Client: The target is an HTH asnC-type domain-containing protein from Actinomycetes.

Target sequence: MSSSRQLTPETLDGLDHALIAALSASPELTNKALASRLGVAESTCAYRRRRLRDAGTIGPPRLDLDHAQLGYSLQAVITVYMSSHSREAVDQFLDSMVTTAHVLQVVHLTGRADFMLTVAVRSAEELKNFVLDHITVHPAIRNTETHIVFDSRRGTWIPEAP

Starting minibinder: MSKRRHLTTLKLTIRREGDKLYLRGEIFEDENGERTAEQVADSAASIEDIGDLYLEVIEAFLEN

This is the structural model for those sequences.
Amino acid sequence: MSSSRQLTPETLDGLDHALIAALSASPELTNKALASRLGVAESTCAYRRRRLRDAGTIGPPRLDLDHAQLGYSLQAVITVYMSSHSREAVDQFLDSMVTTAHVLQVVHLTGRADFMLTVAVRSAEELKNFVLDHITVHPAIRNTETHIVFDSRRGTWIPEAP
Amino acid sequence: MSKRRHLTTLKLTIRREGDKLYLRGEIFEDENGERTAEQVADSAASIEDIGDLYLEVIEAFLEN
Repeated sequence: MSSSRQLTPETLDGLDHALIAALSASPELTNKALASRLGVAESTCAYRRRRLRDAGTIGPPRLDLDHAQLGYSLQAVITVYMSSHSREAVDQFLDSMVTTAHVLQVVHLTGRADFMLTVAVRSAEELKNFVLDHITVHPAIRNTETHIVFDSRRGTWIPEAP
Repeated sequence: MSKRRHLTTLKLTIRREGDKLYLRGEIFEDENGERTAEQVADSAASIEDIGDLYLEVIEAFLEN
């Protein structure tokens, strides 16, 4: 099963990489500001930016929230092990978790664990309720492991042109 | 406790075996620059019982 998108990435040139780097640092830059920074025409920036967006190489900007300052100061990593699963069951779990309250990320893994979740909650009771209400009640889940997060950092790496 | 303990990590497992649920907690403490491990294991027949134990272990960890 492959997606409608090709596995081969779109060929990106040096201007594409410079555009990606500038937008990663300042996603609200206008095409005029980008053109000025990169030494190209505005129309070139507009076209390249749109092409990257349409291809899915770049997405819309999103706020980087500090969940602790919003009251969700308890974070946990939850690994989930299913007794058996099909592709349909895997897709259903991923889709449901993406829209579930408190879930920051869901990852489908190879190896011992089937899934890994990161969650942010306000209290131990809320963490308990999350695990029981969304994970433990599911009869196909054989095992869960909960780890409390002490700290987390977002990486800042932006790939550069070859 | 005659010495202060700093609980440094927690691994809390809920495992299903048939229609029974088992909870296991692994708590690691850092004393004098060394890590120690303390395991708590219990079993229960209901989700409510497991939830109570889960909460108890998490709260104990967070209070230290």

Consultant: Every structure and change in binding discussed here is computed, not measured.

Client: What do the binder mutations L12I, R16K and I58V do in the first trial?

Consultant: Predicted affinity is higher, making this the parent. On the binder's first strand, K16 keeps arginine's hydrogen bonds to the target backbone at T136, I141 and R142 and adds H138. Lysine's compact charged tip may suit that loop, though its contribution isn't isolated. I12 keeps a backbone bond with target T146, and V58, on the helix, still meets target A124.

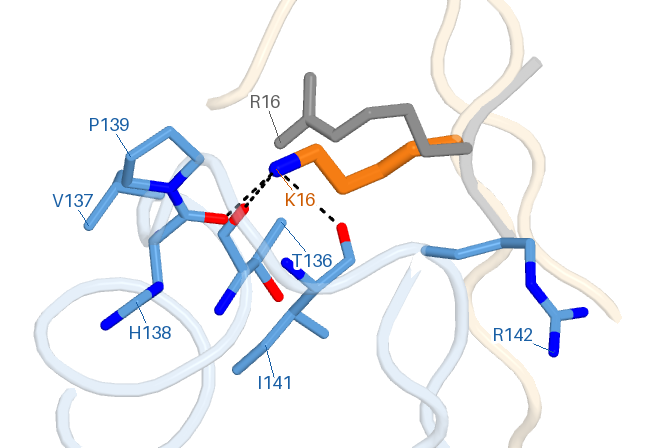
R16K beside target T136, H138, I141 and R142, with the old side chain gray, the new orange and the target blue. Dashes in these pictures mark polar contacts in a single prediction; a bond that most other predictions lack is treated as absent in the text.

Client: What about L10N, K11L and G51W?

Consultant: They are predicted to weaken binding greatly, and no reliable complex emerges. In the parent, L10 rests on target I148 and K11 forms a salt bridge with target E145. The mutations remove the hydrophobicity and charge that plausibly support those contacts, while tryptophan may crowd the helix.

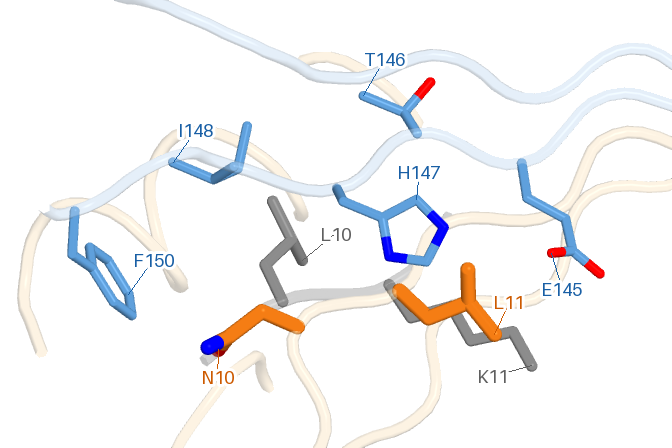
K11L and L10N near target E145, H147 and I148.

Client: And L55V with L62P?

Consultant: Predicted affinity is far lower, with the binder's placement uncertain. The parent's helix uses L55 against target A124 and E125, and L62 against target L74. Proline and valine both suit helices less than leucine does, a possible cause.

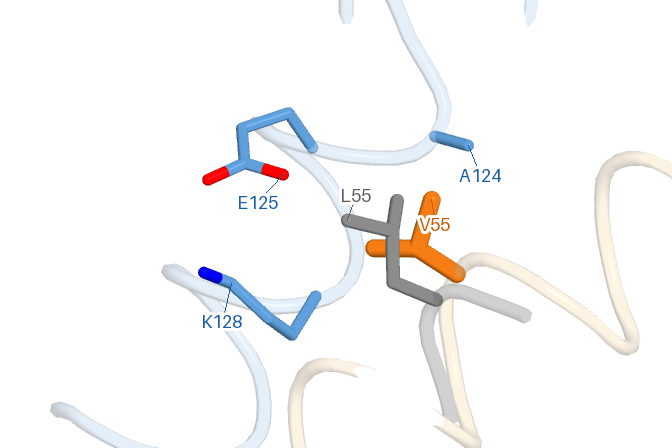
L55V near target A124, E125 and K128.

Client: How do T13Y, I14V and E59V fare?

Consultant: Predicted affinity is lower. Y13 lies against target N143 and E145, but binder K11 loses its salt bridge to E145, perhaps displaced by the ring. V14 retains the backbone bond to target T144, and position 59 still only grazes target A124.

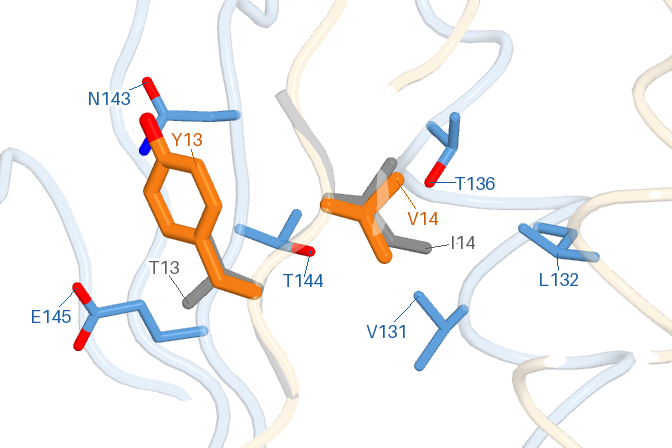
I14V and T13Y near target N143, T144 and E145.

Client: What follows from I14H, I50K and G51I?

Consultant: Binding is predicted to weaken sharply, without a dependable pose to explain why. Polar replacements for two isoleucines, plus bulk at the glycine, might disturb how strand and helix fit together near target L132.

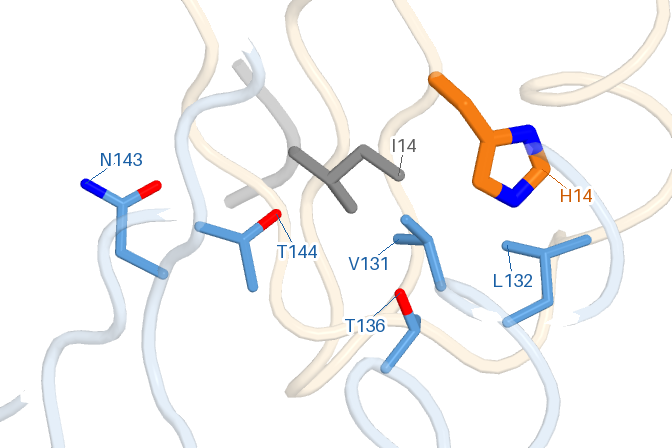
I14H, overlaid on the parent's pose, near target V131, L132 and T144.

Client: Suppose L10N comes with K11Q and G51M?

Consultant: Predicted affinity is much lower. M51 reaches target K128, V131, L132 and T136, but N10 gives up target I148, Q11 cannot make the salt bridge, and binder F61 leaves target F150. The added helix packing apparently cannot compensate.

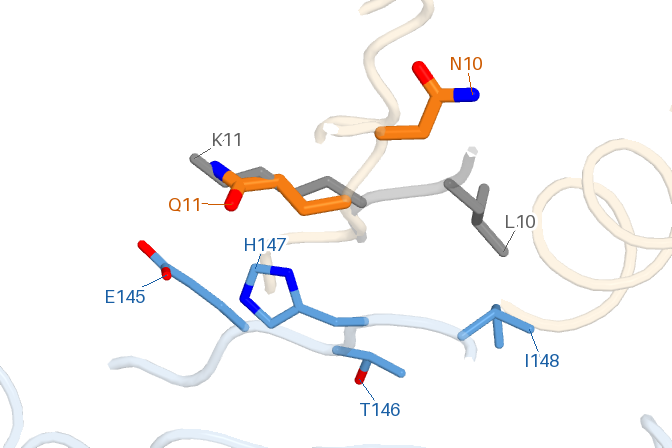
K11Q and L10N beside target E145, H147 and I148.

Client: What do D49Q and L55Q do?

Consultant: Predicted affinity is about the same, so the parent stays. Q55 keeps leucine's contacts and adds target K128, while position 49 makes no lasting contact either way. Binder K11 loses its salt bridge, possibly offsetting any gain.

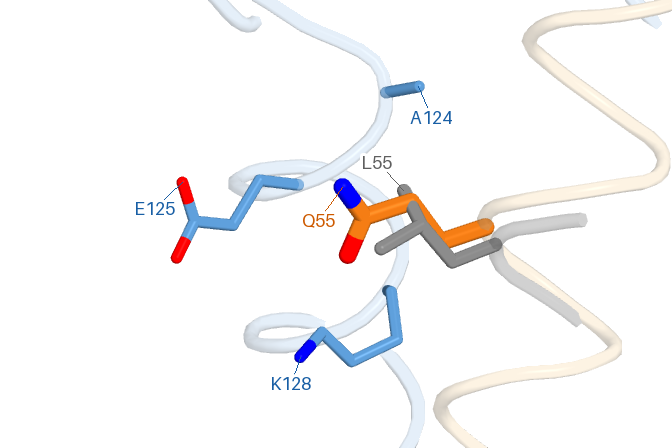
L55Q beside target A124, E125 and K128.

Client: And L55Q alongside I14V and A44L?

Consultant: This combination is predicted to strengthen binding and becomes the parent. Q55 again adds target K128, V14 keeps its backbone bond to target T144, and position 44, on the third strand, remains without steady target contact. Unlike in the earlier trials with I14V or L55Q, binder K11's salt bridge survives. That may matter, but no single mutation can take the credit.

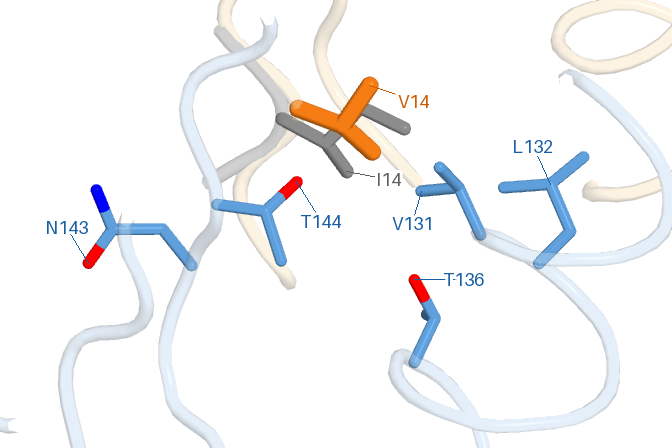
I14V near target V131, L132 and T144.

Client: What happens with R15V and F61W?

Consultant: Predicted affinity is far lower. V15 still touches target N143, and W61 still covers target I148 and F150, so their own contacts don't explain it. Elsewhere, binder K11 loses its salt bridge and K16 its bond to target I141, suggesting a shifted strand.

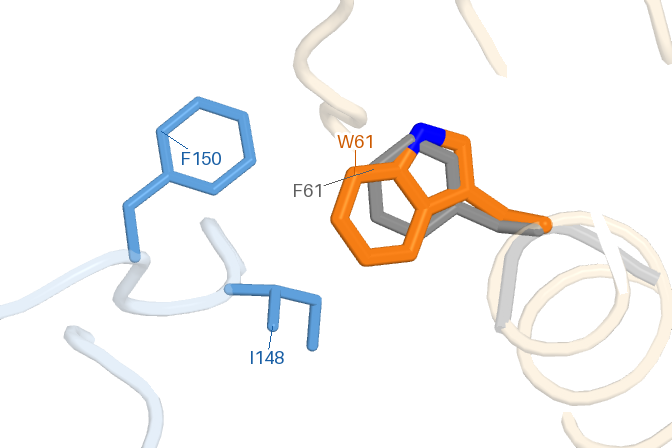
F61W beside target I148 and F150.

Client: How about K11R, V14R and E59K?

Consultant: They are predicted to weaken binding severely, leaving no trustworthy pose. R11 preserves the charge facing target E145, whereas R14 puts a long, charged side chain where valine pairs with target T144. That seems the harsher change, although the charge reversal beside target A124 could contribute.

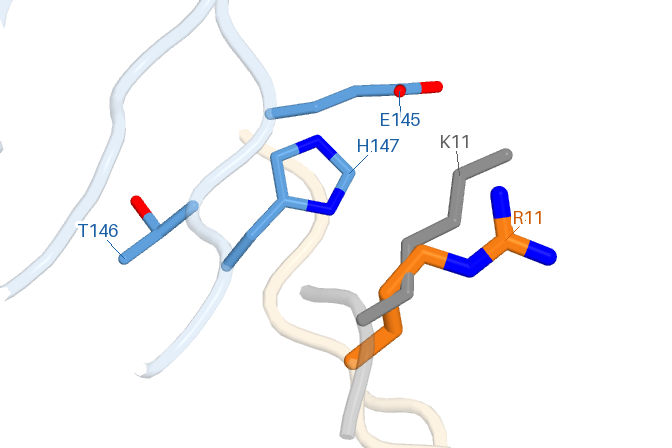
K11R near target E145, T146 and H147.

Client: And T13R, Q55K and F61W?

Consultant: Predicted affinity drops steeply, and the complex is unresolved. R13 replaces a threonine touching target E145, K55 may repel target K128, and W61 recurs from another unfavorable trial. Their effects cannot be separated.

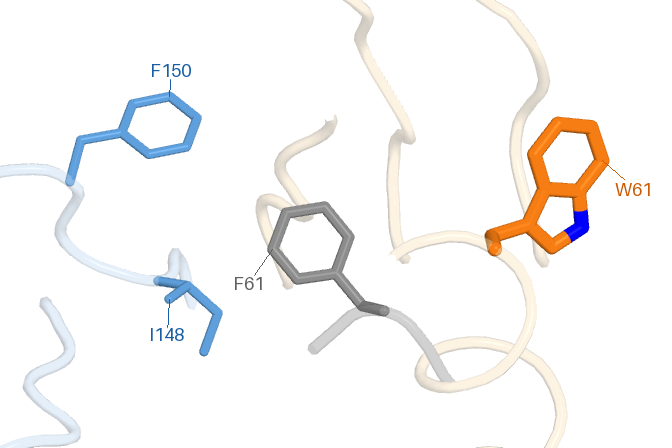
F61W, overlaid on the parent's pose, near target I148 and F150.

Client: What comes of T9S, Y54F and Q55E?

Consultant: Predicted affinity is essentially unchanged, and the parent is retained. F54 loses the hydrogen bond to target T146 but still nestles against it and L127, K128 and V131, suggesting that the ring matters more than the hydroxyl. E55 gains a salt bridge with target K128 but sits near the like-charged E125. S9 lets go of target F150.

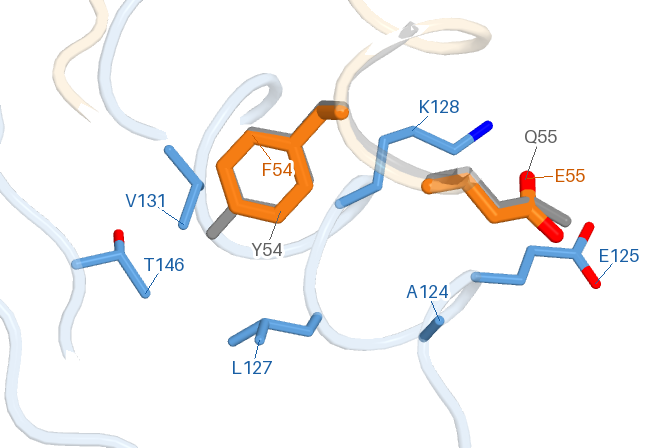
Y54F and Q55E near target E125, L127, K128, V131 and T146.

Client: What about R15Y, Y54W and V58I?

Consultant: Predicted affinity is much lower, with no credible placement. Tryptophan may overfill the site that Y54 occupies, though replacing R15 beside target N143 could also hurt. I58 merely restores the starting residue.

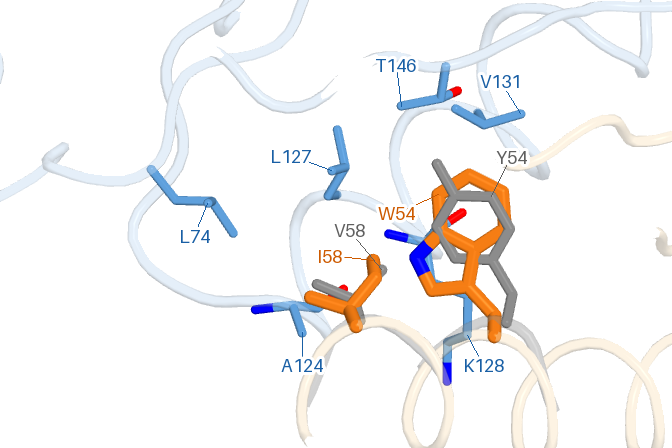
Y54W and V58I near target A124, L127, V131 and T146.

Client: How do T8I, L10F and E59K turn out?

Consultant: They are predicted to weaken binding greatly. F10 adds a backbone bond to target I148 and packing against F150, which position 8 still only brushes. However, binder K59 loses target A124, K16 its bond to target I141, Y54 target V131, and Q55 target E125. A closer fit at one end may unsettle the rest.

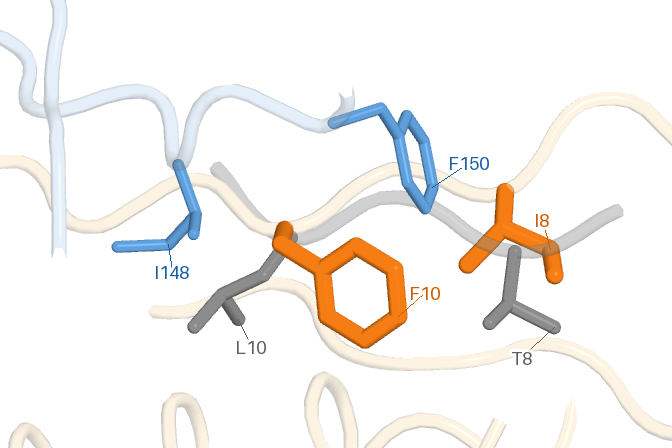
L10F and T8I beside target I148 and F150.

Client: And V14N, G51M and E59L?

Consultant: Predicted affinity falls far below the parent's, and the pose is too uncertain to read. Polar asparagine may suit the strand site near target L132 poorly, while methionine adds bulk on the helix nearby. The role of L59, replacing a contact with target A124, is unclear.

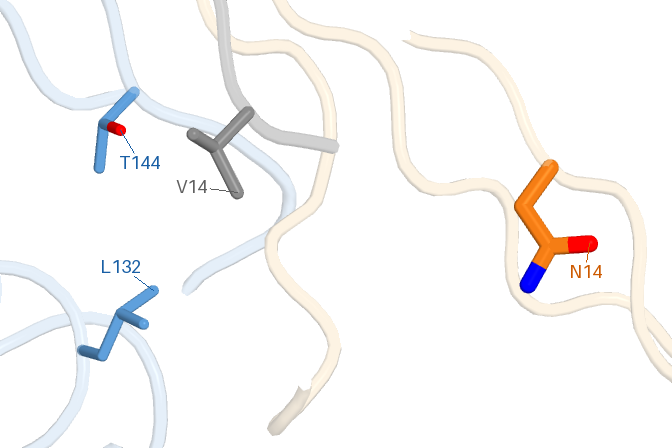
V14N, overlaid on the parent's pose, near target L132 and T144.

Client: What do T9G and I47K do?

Consultant: Predicted affinity is higher, and both carry forward. Where I47 on the helix only skims target L132, K47 lies against it and forms a salt bridge with target D133. Lysine's hydrocarbon stem and charged tip plausibly suit that pair. G9 largely gives up target F150, and its effect isn't isolated.

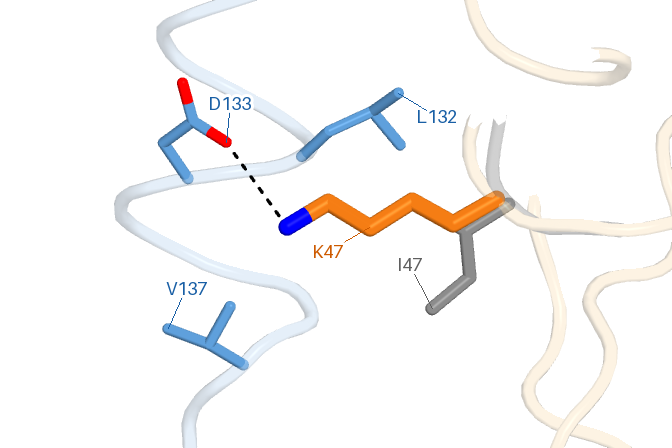
I47K beside target L132, D133 and V137.

Client: And K20L with E38V?

Consultant: Predicted affinity holds about level, so neither is kept. These positions, on the second and third strands, have no stable target contact before or after, although binder L21 regains contact with target T136.

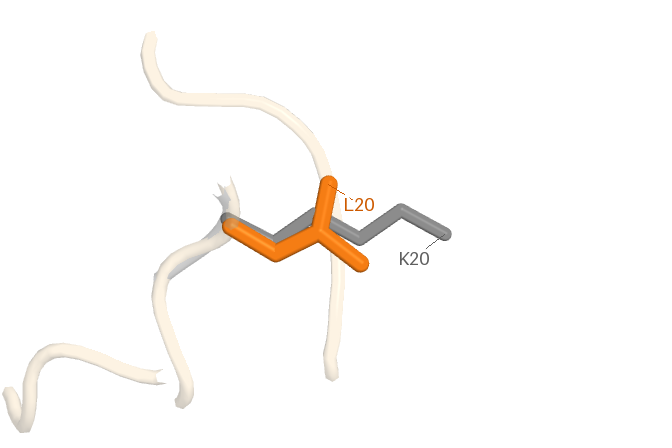
K20L, with no target residue close enough to draw.

Client: Which design is best overall?

Consultant: The one carrying T9G, L12I, I14V, R16K, A44L, I47K, L55Q and I58V. Its predicted affinity is far higher than the starting design's, and its interface is confidently modelled.

Final sequence: MSKRRHLTGLKITVRKEGDKLYLRGEIFEDENGERTAEQVADSLASKEDIGDLYQEVVEAFLEN

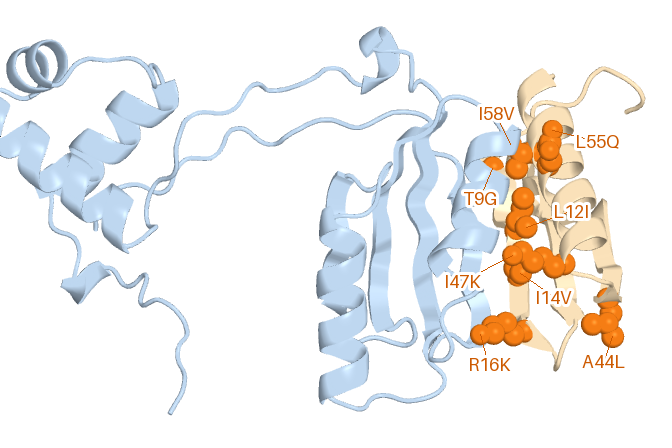
The final complex, with the target pale blue, the binder pale orange and side chains differing from the start as orange spheres.

Client: What does this target want from a binder?

Consultant: The predictions favor a strand whose backbone at 12, 14 and 16 pairs with target T146, T144 and R142. Along it, they favor aliphatic residues at 10, 12 and 14, lysine at 11 beside target E145, and lysine at 16 reaching the target's loop backbone.

On the helix, they favor lysine at 47 for target L132 and D133, tyrosine or phenylalanine at 54, valine at 58, phenylalanine at 61 for target I148 and F150, and leucine at 62 for target L74. Position 55 accepts leucine, glutamine or glutamate.

They disfavor polar residues at 10 or 14, bulk at 51, tryptophan at 54 or 61, lysine at 59 and proline at 62, though each appears only alongside other mutations. Extra contacts that cost established ones tend to come with lower predicted affinity.